# Fitting a nanobody to a ferritin-like protein

The target is a ferritin-like domain-containing protein from Sporolactobacillus, possibly just one domain of it. The binding site lies mostly on helices, with some loop residues, and mixes hydrophobic and polar side chains.

Target sequence: MPLGENTQTLNRVRSAVQRARFMNSCFRTLFDGAKTKRERQELRALQKNEARIEEGFCVIYESISGGKPLVGIDANTDNTQPRTYLEGLRHCIEQELRNAEFYRESGDSVSDSELRARFYSAALDEQRHAAWLHYFYLLYK

Starting nanobody (VHH): QVQLQESGGGLVQPGGSLRLSCAASGTFSRINALGWYRQAPGKERELVASIVSSSLTNYAESVEGRFTISRDNVKNTLYLQMNSLKPEDTAMYYCRDIRSDSWGQGTQVTVSS

All structures and binding effects here are computed predictions, with no measurements behind them. Numbering is sequential along each chain and follows no antibody scheme.

At the start, the nanobody's CDR1 loop touches target R118, CDR2 meets target S63, I64, D112 and E114, and CDR3 lies against target V59, E62 and S63. Each variant is made from, and compared with, the best design so far, called the template.

## The CDR3 loop

What does I98F/R99F do? In the binder, I98 rests against target E62 and S63, and R99 against target V59.

Result: The modelled interaction gets stronger, and this variant becomes the template. F98 keeps the same partners, while F99 reaches beyond target V59 to I60 and R118. Binder I31 also gains contact with target E114. An aromatic ring plausibly suits this partly hydrophobic patch better than a positive charge near R118, though neither mutation is tested alone.

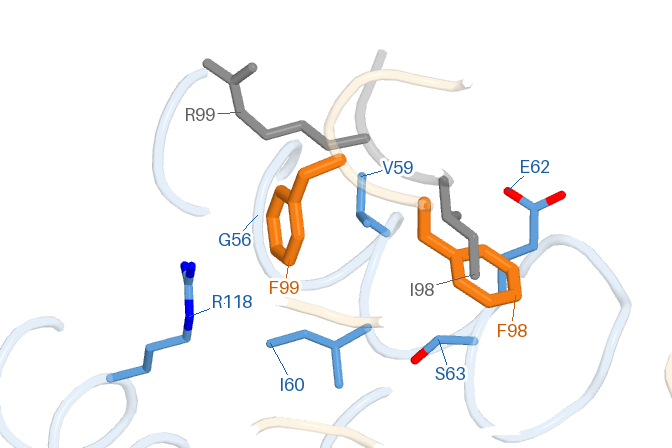
I98F/R99F with target V59, I60, E62, S63 and R118; old side chains are gray, new ones orange and target residues blue. In every panel, a dashed line is a polar contact in that particular model; the text follows the consensus of the predictions, so the two can differ.

## CDR2 and its neighboring loops

How does S50R/F98Y fare? Binder S50 hydrogen-bonds to the backbone of target S63, and F98 lies against target E62 and S63.

Result: The pair is predicted to destabilize the complex greatly, and no reliable binding pose emerges. Arginine may be too long to replace serine in a close backbone contact, but tyrosine's added hydroxyl could also contribute.

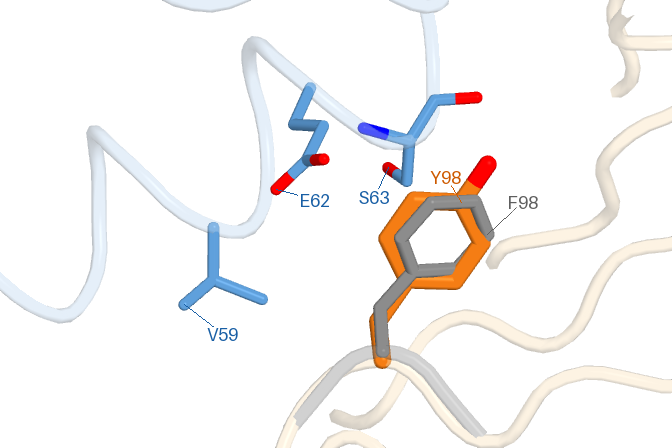
F98Y overlaid on the template's pose, with target V59, E62 and S63.

What if the same tyrosine comes as N58L/F98Y? Binder N58 hydrogen-bonds to target N6 and leans on target I64.

Result: The modelled interaction gets much weaker, leaving the nanobody's placement uncertain. Leucine is close to asparagine in size but cannot form its side-chain hydrogen bond. That loss may matter, although the shared F98Y could account for both this outcome and the previous one.

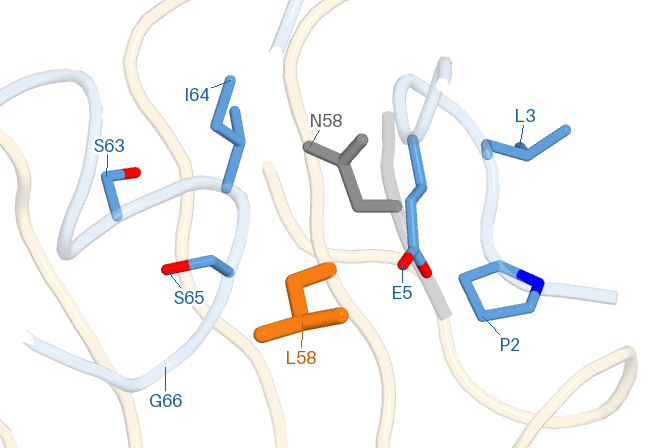
N58L with target P2, L3, E5, S63 and I64.

What about L56V/F98E? It shortens binder L56, which contacts target D112, and swaps the ring beside target E62 and S63 for an acid.

Result: A large destabilization is predicted, with no dependable pose. Repulsion between the new glutamate and target E62 is a reasonable suspect, but its effect cannot be separated from the valine's.

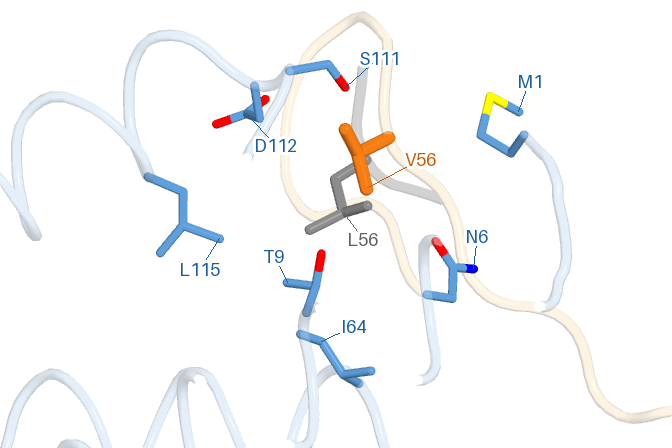
L56V overlaid on the template's pose, with target N6, T9, I64, D112 and L115.

How does the interface respond to S54G/L56I? Binder S54 only grazes target D112, while L56 sits against it.

Result: The modelled interaction gets weaker. I56 still contacts target D112, and G54 has no consistent partner. These small contact changes do not clearly explain the loss.

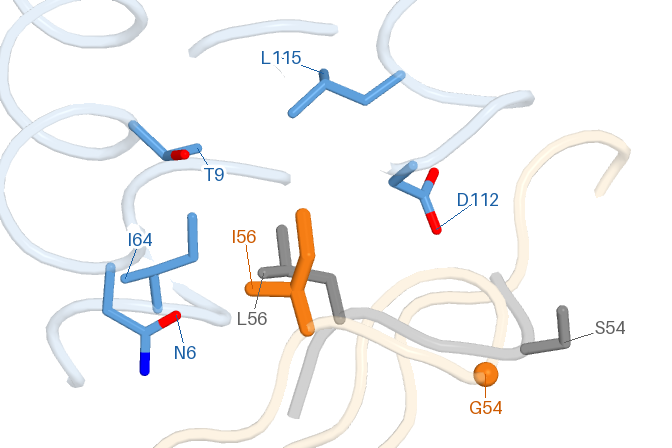
S54G/L56I with target N6, T9, I64, D112 and L115.

What follows from I31K/S50L? Binder I31, in CDR1, touches target E114, and S50 bonds to the backbone of target S63.

Result: This variant is predicted to destabilize the complex severely and cannot be placed with confidence. Lysine could in principle pair with target E114, but no benefit shows. Leucine adds bulk and removes the hydrogen-bonding hydroxyl at position 50, a possible cause.

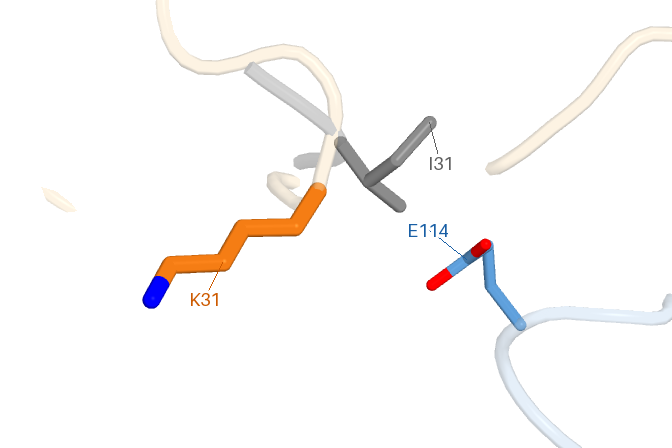
I31K overlaid on the template's pose, with target E114.

What happens when S50G/L56G removes side chains altogether? In the template, they supply the hydrogen bond to target S63 and the packing against target D112, respectively.

Result: The modelled interaction becomes far weaker, and the pose is unresolved. Larger and smaller replacements for binder S50 have now fared poorly, which suggests that its hydroxyl matters, although each came with another mutation.

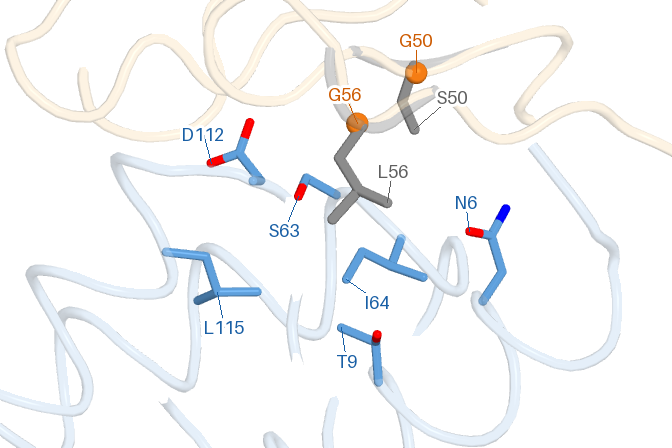
S50G/L56G overlaid on the template's pose, with target S63, I64, D112 and L115.

Where does R30S/S53G lead? Binder R30, in CDR1, has no lasting target contact, whereas S53 hydrogen-bonds to target D112 and rests on target E114.

Result: The pair is predicted to stabilize the complex and joins I98F/R99F in the template. G53 only brushes those target residues, but its neighbors engage: binder S54 gains backbone and side-chain hydrogen bonds to D112, and S55 gains a backbone bond to it. Binder L56 no longer packs against D112. Glycine's flexibility may let the loop settle around the aspartate, though a contribution from R30S cannot be excluded.

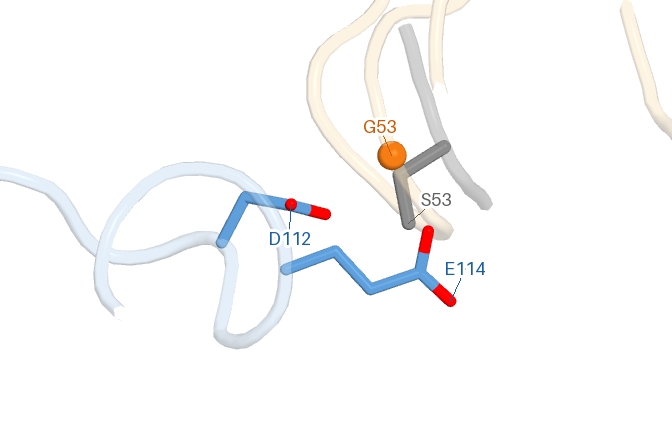
S53G with target D112 and E114.

## Polar contacts across the site

What is the effect of N32Q/N58R? Binder N32 lightly touches target E114, and N58 bonds to target N6 while lying against I64.

Result: The modelled interaction gets much weaker. Q32 remains marginal, and R58 keeps the contact with target I64 but loses the bond to N6. Binder L56 now packs against I64 too. As with N58L, the loss suggests that a short amide suits position 58.

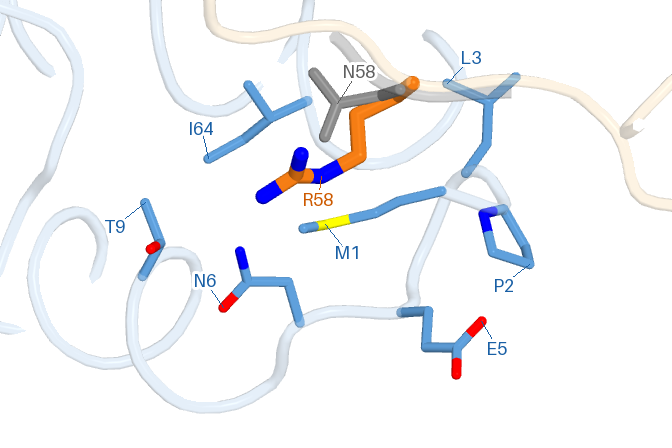
N58R with target E5, N6, T9 and I64.

How does R96H/F98L compare with the template? Binder R96 forms a salt bridge with target E62, and F98 covers target E62 and S63.

Result: The complex is predicted to be strongly destabilized, with no trustworthy pose. Histidine is shorter than arginine and mostly neutral, so it probably cannot maintain the salt bridge. Losing the ring at position 98 may add to the cost.

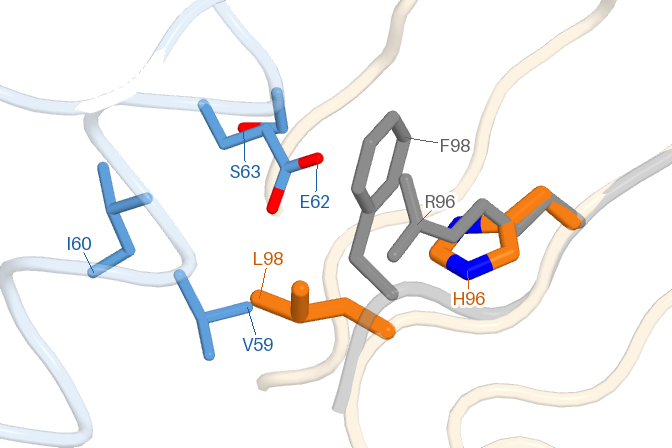
R96H/F98L overlaid on the template's pose, with target V59, I60, E62 and S63.

And S55K/N58V? Binder S55 hydrogen-bonds to target D112 through both backbone and side chain, while N58 meets target N6 and I64.

Result: The modelled interaction weakens sharply, and no clear binding arrangement appears. Lysine complements the charge of D112 but may be too long to reproduce serine's geometry. Valine, meanwhile, has no side-chain group that can bond to N6.

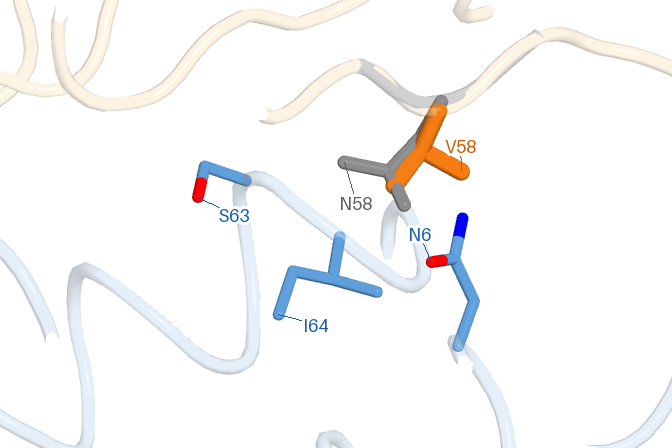
N58V overlaid on the template's pose, with target N6, S63 and I64.

## CDR3 alongside CDR1 and CDR2

What does N32V/F98I bring? It changes binder N32, at the fringe of target E114, and restores the original isoleucine against target E62 and S63.

Result: The mutations are predicted to destabilize the complex greatly, and the pose is uncertain. This hints that F98 contributed to the earlier gain, but valine at position 32 could instead disturb CDR1. The contacts do not settle the matter.

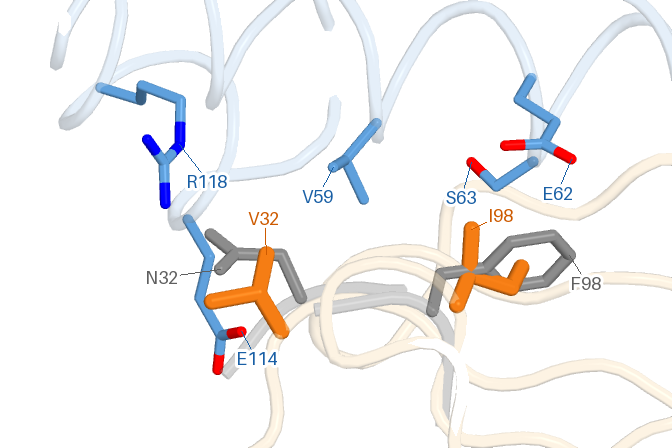
N32V/F98I overlaid on the template's pose, with target E62, S63, E114 and R118.

What comes of S54Q/F99L? Binder S54 hydrogen-bonds to target D112, and F99 spreads over target G56, V59, I60 and R118.

Result: The modelled interaction gets weaker. Q54 keeps the backbone bond to D112, but its side chain now bonds to and packs against target E114. L99 reaches only target V59. New packing of binder S50 on target S63 and binder V52 on target I60 apparently does not make up for the reduced coverage at 99, the lost serine bond, or both.

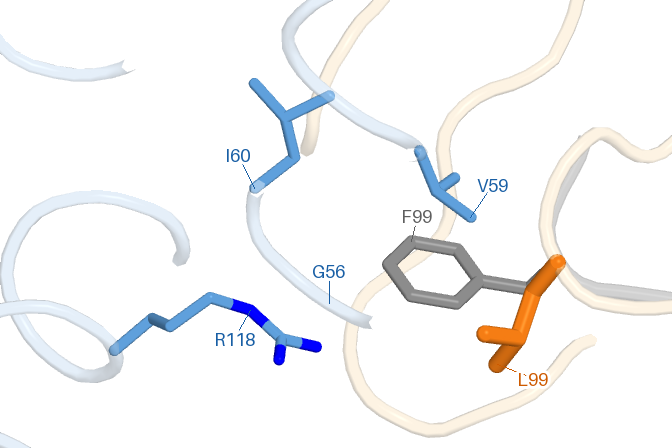
F99L with target G56, V59, I60 and R118.

How does L56F/F98Q play out? Binder L56 now only skims target N6, T9, I64, D112 and L115, while F98 still lies on target E62 and S63.

Result: A much weaker modelled interaction follows, without a reliable pose. A ring at position 56 might crowd CDR2, and flexible, polar glutamine may pack less well than phenylalanine at 98.

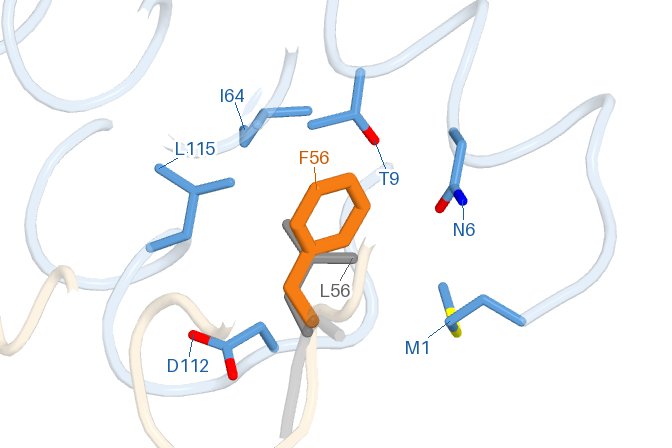
L56F with target N6, T9, I64, D112 and L115.

What if F98N/F99L replaces both CDR3 rings? Binder F98 contacts target E62 and S63, and F99 the patch around target V59 and I60.

Result: This pair is predicted to destabilize the complex severely, leaving no convincing placement. The loss exceeds that of S54Q/F99L, which points toward a role for F98, although the variants also differ at position 54.

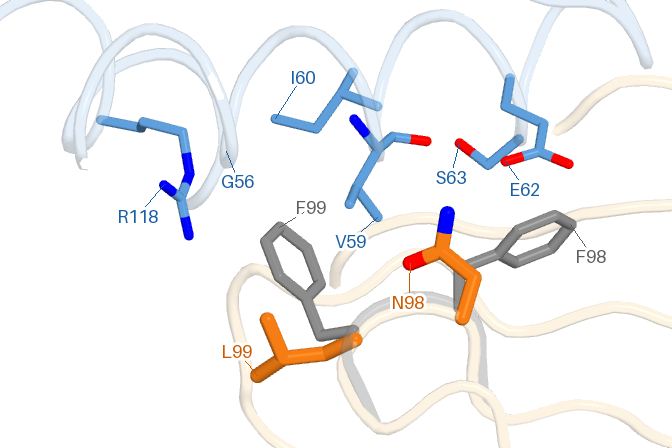
F98N/F99L overlaid on the template's pose, with target V59, I60, E62, S63 and R118.

## The whole interface

The best design carries R30S/S53G/I98F/R99F. Its modelled interaction is much stronger than the starting nanobody's, and its interface is predicted with moderate confidence.

Final sequence: QVQLQESGGGLVQPGGSLRLSCAASGTFSSINALGWYRQAPGKERELVASIVGSSLTNYAESVEGRFTISRDNVKNTLYLQMNSLKPEDTAMYYCRDFFSDSWGQGTQVTVSS

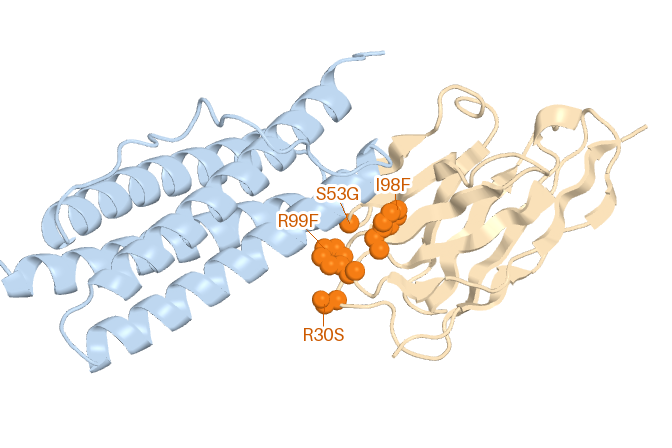
The final complex, with the target pale blue, the binder pale orange and side chains that differ from the start as orange spheres.

In CDR3, the predictions favor phenylalanine at 98, against target E62 and S63, and at 99, across target G56, V59, I60 and R118. Beside them, binder R96 supplies a long, positive side chain for target E62.

In CDR2, they favor small polar residues: S50 for the backbone of target S63, S54 and S55 for target D112, and N58 for target N6 and I64. Glycine at 53 may help the loop fit. Binder V52 also packs against target I64, and the backbone of T57 bonds to target N6. From the framework, L47 rests on target G66 and R71 forms a salt bridge with target E114.

The predictions argue against replacing the CDR3 rings with smaller or more polar groups, removing the charge at 96, or trading CDR2's short hydrogen-bonding side chains at 50, 54, 55 and 58 for long or hydrophobic ones. No variant that replaces binder L56 helps either. Because the mutations all come in pairs, each single-position preference remains an inference.